# Fitting a nanobody to a SnoaL-like protein

A histidine, whose ring can both stack and form hydrogen bonds, sits between an arginine and a serine in a loop of our target, a SnoaL-like domain-containing protein from Actinomycetes.

Target sequence: MSLTYQQQYVLDGLAGRAAILNLDARHNRLYSDGDLVGWITTFRHSGATYVRSGESFNDLRTAFDGGGGLRLVTVDHEIVVDGVDATQKCVALLLRDNQLQASGTFTDRLVYERGGWYFTSRALEWDHATRESALSV

Starting nanobody: QVQLVESGGGLVQAGGSLRLSCAASGSIISDDIMGWYRQAPGKQRELVAAILSSGQTHYADSVKGRFTISRDNAKNTVYLQMNSLKPGDTAVYYCNLLDWDEDNFDAYWGQGTQVTVSS

Backbone model:
Amino acid sequence: MSLTYQQQYVLDGLAGRAAILNLDARHNRLYSDGDLVGWITTFRHSGATYVRSGESFNDLRTAFDGGGGLRLVTVDHEIVVDGVDATQKCVALLLRDNQLQASGTFTDRLVYERGGWYFTSRALEWDHATRESALSV
Amino acid sequence: QVQLVESGGGLVQAGGSLRLSCAASGSIISDDIMGWYRQAPGKQRELVAAILSSGQTHYADSVKGRFTISRDNAKNTVYLQMNSLKPGDTAVYYCNLLDWDEDNFDAYWGQGTQVTVSS
């Protein structure tokens, strides 16, 4: 069956959104599992950046702060797919022992390459934290 | 191209110890991450431990205090010392390498080695 260019563009966009949601789920699981190696592979293999509360990380190996009983959940994913590029904004929730530690926002850019979607940048801004998550330890 | 060869798996009684080895051939190791994953039947593959070329280590909570990862950069070899083994540690253990080429990386996996912890 042959699709028009416009029909294929729409279908690619829908497939892209579905794949990006699965990438989000995988990222969050790997973060929560303390899987540094897996977490890095959710990012583009070249030139990806991570920003957390104003601090920029160009070396993802130094950016990872997952595991340790933390659970990352994202919700309210607003995704715009345009060809092989995408942007996302979503709410981030960080829990420990089922208690909310922080809430904030991811602002993301993504690319489709090497047969999959990858983050090229993720910027996390924590808007609210519990008293416990504000401890310096 | 990089090949990873695991060894040291086997059958051991609960409370026992095993030492896994993974030799990497053909890799550039100055800026890499090597590690061990495991997969039990019906479960997803999970990180056990990872070690950066700097020597910095990361462990899954379930193995902290029992397992120790180390590496010999001259031999391109990573080791996993597994003490106080429990039946829940039964799995196929896979070696992994993230190999940096400037600001890019490639991922490599071994074929796996079976660890079985009885009773």

Every structure and effect described here comes from a computed model of the interface, not from measurement. Numbering runs sequentially along each chain rather than by an antibody scheme. Each step makes replacements in the binding loops (CDR1, CDR2 and CDR3) of the incumbent, the best nanobody so far.

## H58R+N96E+L98W

The starting nanobody has no reliable placement on the target, so its contacts are unknown. What comes of a positive charge in CDR2, with an acid and a large ring in CDR3?

Predicted affinity falls. The variant cannot be placed reliably either, so no contact explains the loss.

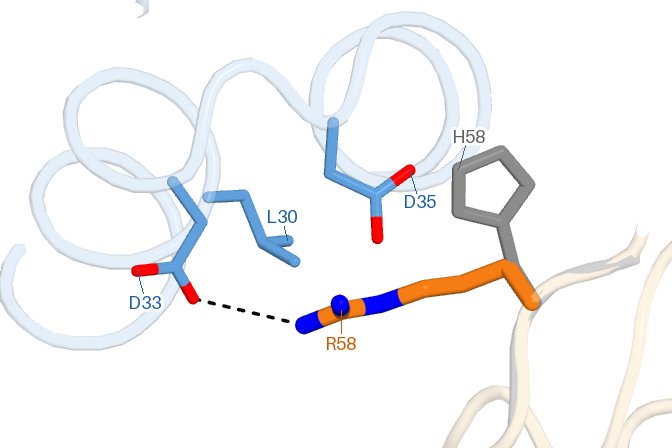
H58R near target L30, D33 and D35, with the old side chain gray, the new one orange and target residues blue. Each close-up shows one of several predicted models, with close polar atoms joined by dashes; the text follows the consensus of the predictions, so the two can differ.

## D31R+D32Q+N96K+F105L

Suppose CDR1 loses two acids, the binder gains arginine and lysine, and a CDR3 phenylalanine becomes leucine. How does this more positive surface fare?

The calculation disfavors it. With the binding geometry still uncertain, charge cannot be singled out as the cause.

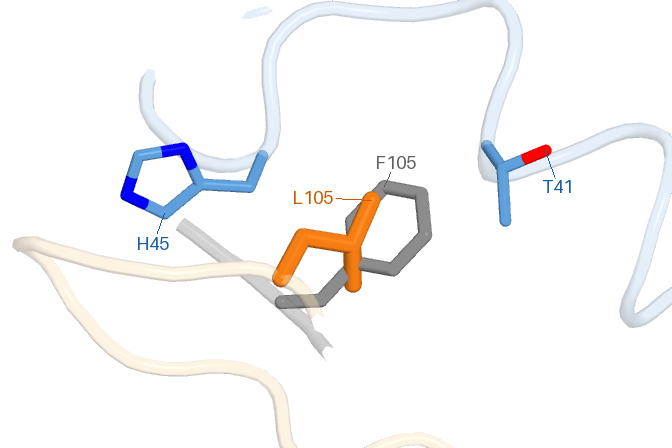
F105L beside target T41 and H45.

## I33Y+F105S+D106W

What if CDR1 gains a tyrosine, while CDR3 gives up its ring at 105 and gains a larger one next door?

These replacements are expected to hurt, and no dependable interface emerges to show why.

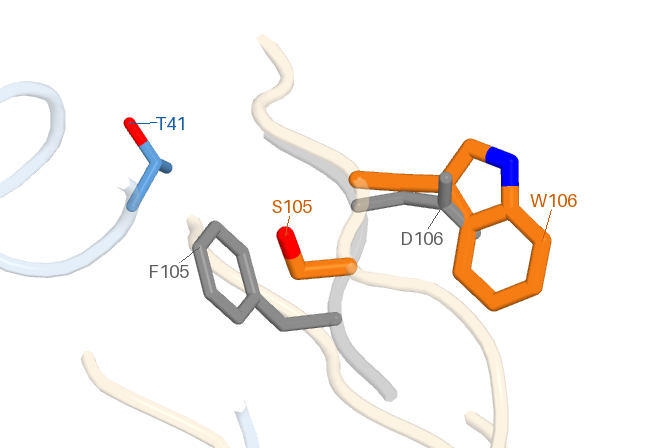
F105S+D106W with target T41.

## L98Y

Does it matter if a single CDR3 leucine becomes a larger, more polar tyrosine?

Predicted affinity hardly moves. Placement remains unsettled, and the starting design stays the incumbent.

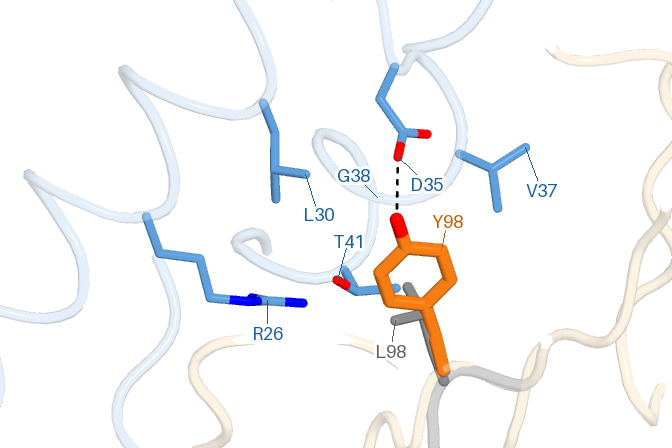
L98Y near target D35, V37, G38 and T41.

## L98S+D103I+N104D

Here the same leucine shrinks to serine, isoleucine enters at 103, and the acid shifts to 104. Where does that leave the binder?

It is predicted to bind more weakly, again without trustworthy contacts to interpret.

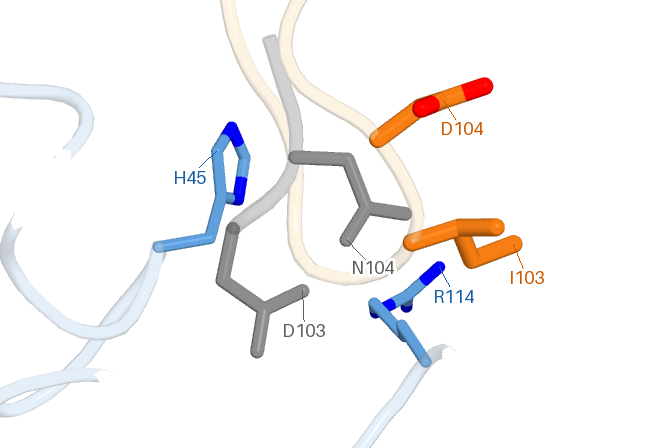
D103I+N104D with target H45 and R114.

## D31S+A50K+L98H+F105T

What happens when CDR1 sheds an acid, CDR2 gains a lysine and two hydrophobic CDR3 residues turn polar?

The set is disfavored by the calculation, which offers no firm structure to account for it.

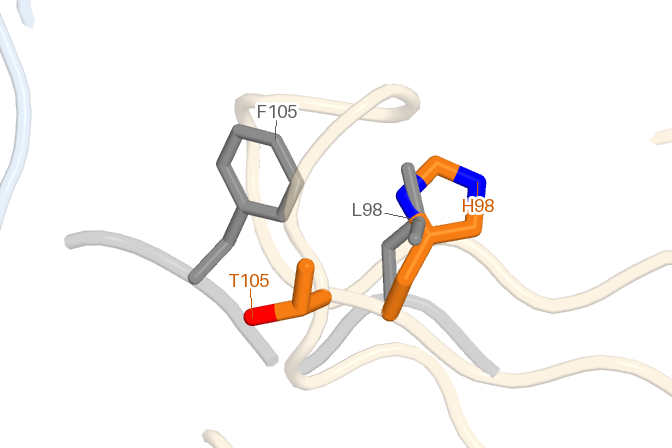
F105T+L98H, with no target residue close enough to draw.

## I33Y+W100K+D103E+D106G

Tyrosine at binder position 33 now comes with lysine in place of tryptophan, a longer acid and a flexible glycine. How does it do in this company?

Predicted affinity drops, for reasons the uncertain geometry cannot reveal. The starting design is kept.

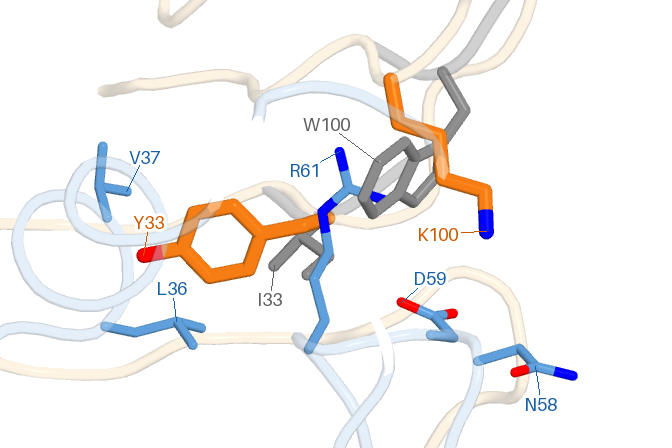
I33Y+W100K near target L36, V37, D59 and R61.

## D32F+I33F+L98Y+D103R

What about three new aromatic rings, together with a charge reversal in CDR3?

Weaker binding is predicted. Rings often anchor interfaces, but these bring no convincing docked arrangement.

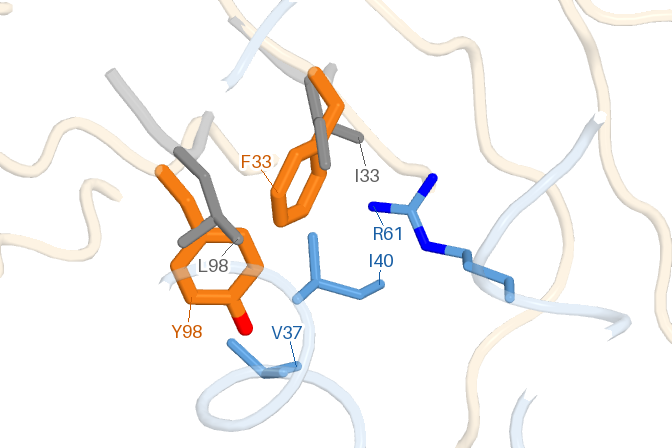
I33F+L98Y beside target V37, I40 and R61.

## D31N+D103N+N104F

Two binder aspartates become neutral amides, and a CDR3 asparagine becomes phenylalanine. Which way does the prediction move?

Predicted affinity rises, and this design becomes the incumbent, with an interface that can now be read. Binder F104 rests against target R114, binder N103 grazes target R44, S46 and E113, and binder N31 has no consistent partner. A ring lying along an arginine is a plausible anchor, although the three replacements share the credit.

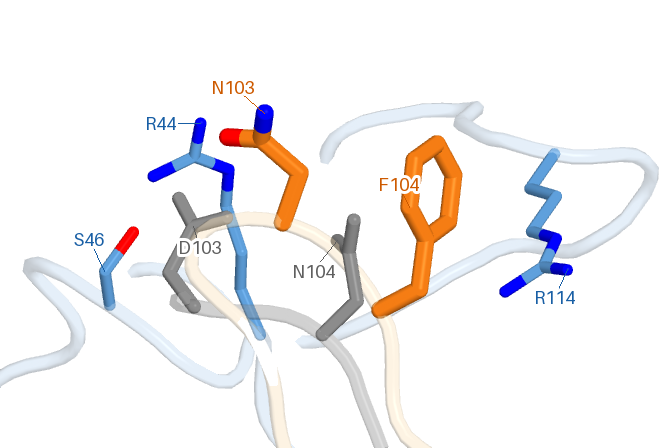
N104F+D103N with target R44, S46 and R114.

## D32L+I33L+F105I

In the incumbent, D32 forms a salt bridge with target R61, I33 brushes target V37, I40 and R61, and F105 lies on target T41. What if all three become leucine or isoleucine?

Predicted affinity falls sharply, and the binder no longer has a reliable placement. Losing the charge pair, the flat ring or both may be responsible.

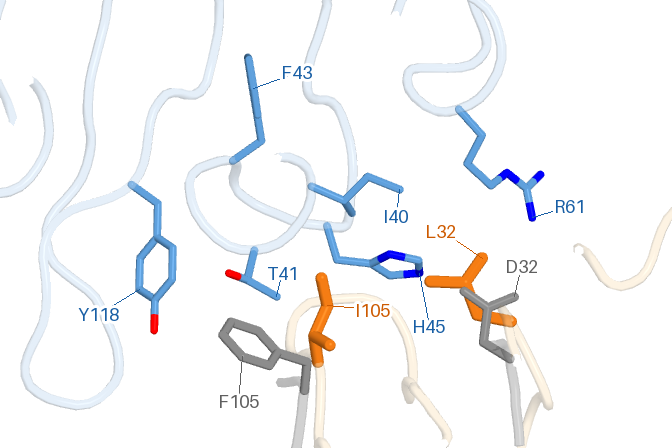
F105I+D32L near target I40, T41, H45 and R61.

## L98G

Binder L98 sits against V37 and T41 on a target helix. What does removing its side chain do?

The calculation is roughly indifferent, so the incumbent keeps its leucine. Glycine makes no stable contact and the nanobody docks differently. The new arrangement may compensate for the loss, so this does not show that the leucine is idle.

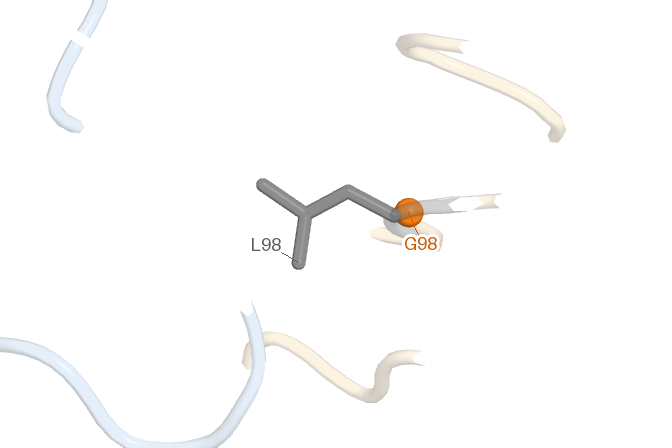
L98G, with no target residue close enough to draw.

## W100I

Binder W100 leans on target H45, the loop histidine. How does a smaller, branched isoleucine compare?

It is predicted to bind far more tightly and is carried forward. Binder I100 still meets target H45, while binder N103 now presses against target R44 and S46 and hydrogen bonds to the serine. Because the replacement comes alone, the gain is its own. A likely reading is that tryptophan's bulk keeps the neighboring stretch of CDR3 from settling onto the target loop.

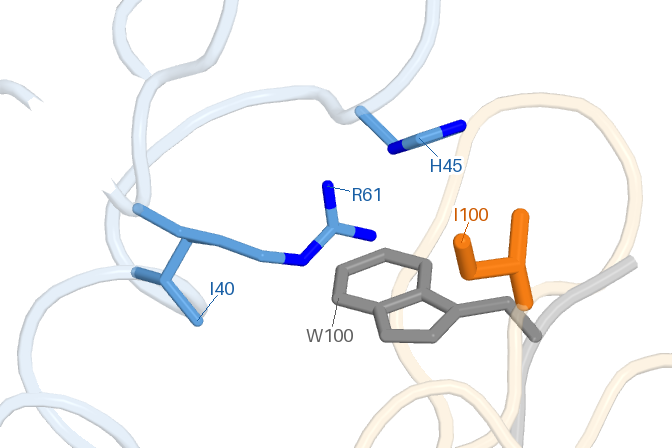
W100I beside target I40, H45 and R61.

## D32E+N96R+I100A+F104Y

Binder D32 pairs with target R61, and binder N96 skims target V37. Further along CDR3, I100 touches target H45, and F104 covers target E113, R114 and Y118. What follows from trimming position 100 and enlarging the others?

The combination is expected to hurt and is dropped. Much survives: binder E32 keeps the salt bridge and joins A100 against target H45, while binder I33 now rests on target R61. However, binder R96 only skims target V37 and G38, and binder Y104 loses target E113. Alanine may also bury too little surface, but no cause is isolated.

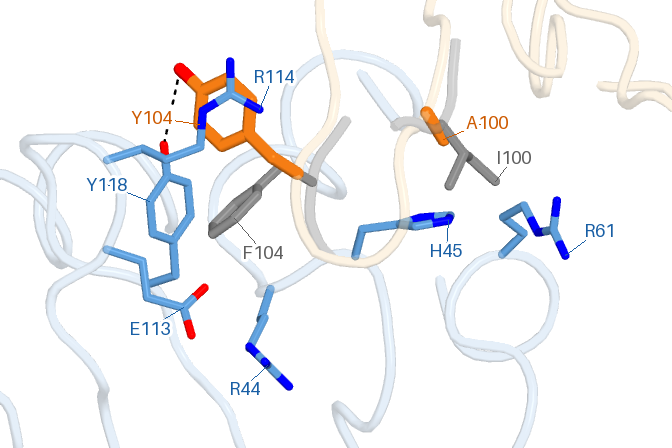
F104Y+I100A with target H45, E113, R114 and Y118.

## H58F

In CDR2, H58 hydrogen bonds to the backbone of target G34 and nestles against target L36 and F64. What changes with a purely hydrophobic ring?

Predicted affinity falls steeply, so histidine stays. Phenylalanine retains both hydrophobic partners but cannot make the hydrogen bond, which suggests that a compact polar ring suits this spot. The earlier arginine, tried alongside other replacements in an unplaced binder, says little about this.

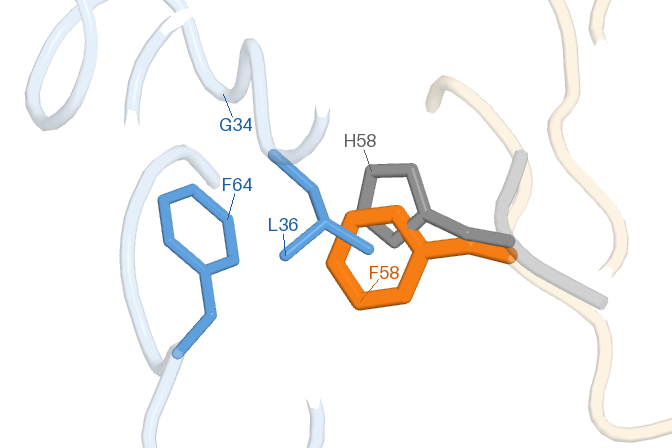
H58F near target G34, L36 and F64.

## D32L+I100P+N103F

Binder D32 and I100 engage target R61 and H45, respectively. Binder N103 lies against target R44 and S46, hydrogen bonding to that serine and, backbone to backbone, to target H45. How do leucine, proline and phenylalanine serve in their places?

The calculation strongly disfavors them, and no dependable complex remains. Proline may distort CDR3, while the other two side chains cannot make the polar contacts of their predecessors. The incumbent stands.

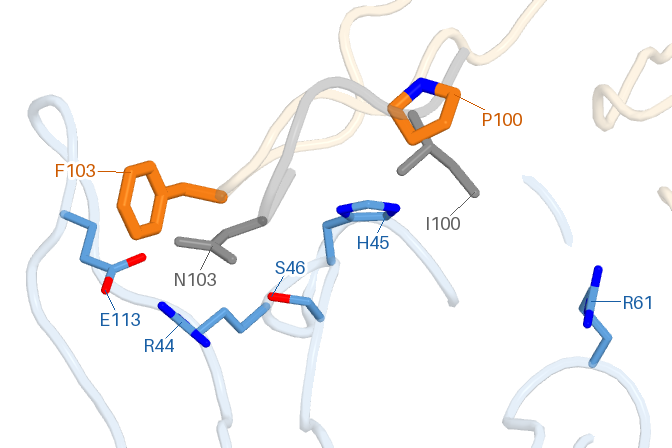
N103F+I100P beside target R44, H45 and S46.

## L52F+N103D+F104V+F105Y

In CDR2, L52 touches target R61. In CDR3, N103 holds the target's R44 to S46 loop, F104 covers target E113, R114 and Y118, and F105 meets target I40, T41 and H45. What is the net effect of a ring at 52, an acid at 103, less bulk at 104 and a hydroxyl at 105?

Predicted affinity rises, giving a new incumbent. Binder F52 spans target L36, I40 and R61. Binder D103 keeps the packing and backbone bond, and trades the hydrogen bond with target S46 for a salt bridge with target R44, though it sits near the like-charged target E113. Binder V104 retains target R114 and Y118, and binder Y105 keeps its predecessor's partners.

Elsewhere, binder I33 settles on target V37, binder S54 hydrogen bonds to target R61, and the backbone of binder D101 bonds to target R114. Binder D32 loses its salt bridge, so that pair appears dispensable here. Broader packing and the new polar contacts probably outweigh the losses, but no single replacement can claim the gain.

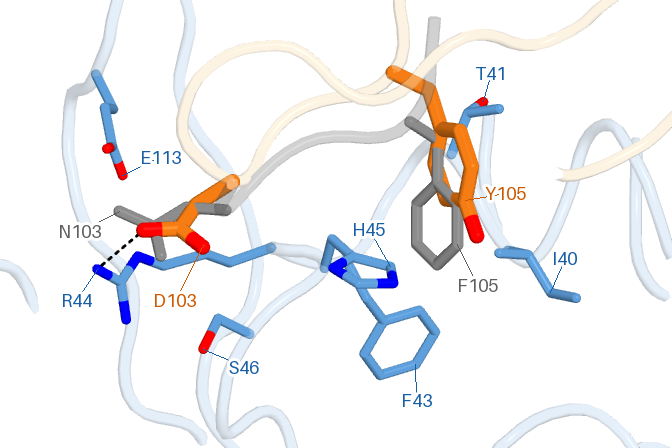
N103D+F105Y with target I40, T41, R44, H45 and E113.

## What this target wants

That incumbent is the best design overall and is predicted to bind far more tightly than the start, with moderate confidence in its modelled interface. It carries D31N+L52F+W100I+N104V+F105Y, position 103 having returned to aspartate.

Final nanobody: QVQLVESGGGLVQAGGSLRLSCAASGSIISNDIMGWYRQAPGKQRELVAAIFSSGQTHYADSVKGRFTISRDNAKNTVYLQMNSLKPGDTAVYYCNLLDIDEDVYDAYWGQGTQVTVSS

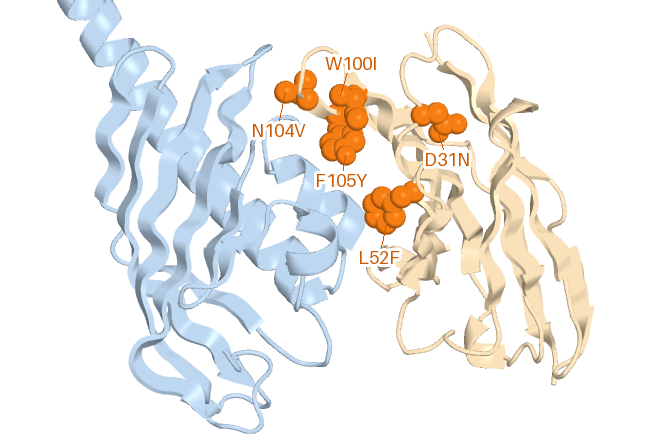
The whole final complex, with the target pale blue, the binder pale orange and side chains that differ from the start as orange spheres.

The predictions favor hydrophobic cover for the target helix bearing L36, V37, I40 and T41, supplied by binder I33, L47, F52, L98 and Y105. Beside it, the binder's framework Y37 hydrogen bonds to target D35. In CDR3 they favor a medium, branched side chain at 100 against target H45, and a hydrophobic one at 104 against target R114 and Y118.

The target's arginines take polar partners in the model: binder D103 for R44, binder D101 and D106 for R114, and binder S54 for R61. At binder position 103, both asparagine and aspartate allow the backbone bond to target H45. At binder position 58, histidine is strongly favored over phenylalanine, although its hydrogen bond is not evident in the final model.

The clearest things to avoid, by these predictions, are tryptophan at 100 and phenylalanine at 58. More tentatively, since they appear only in combinations, the calculation disfavors added positive charge, hydrophobic residues at 32 or 103, and loss of the aromatic ring at 105.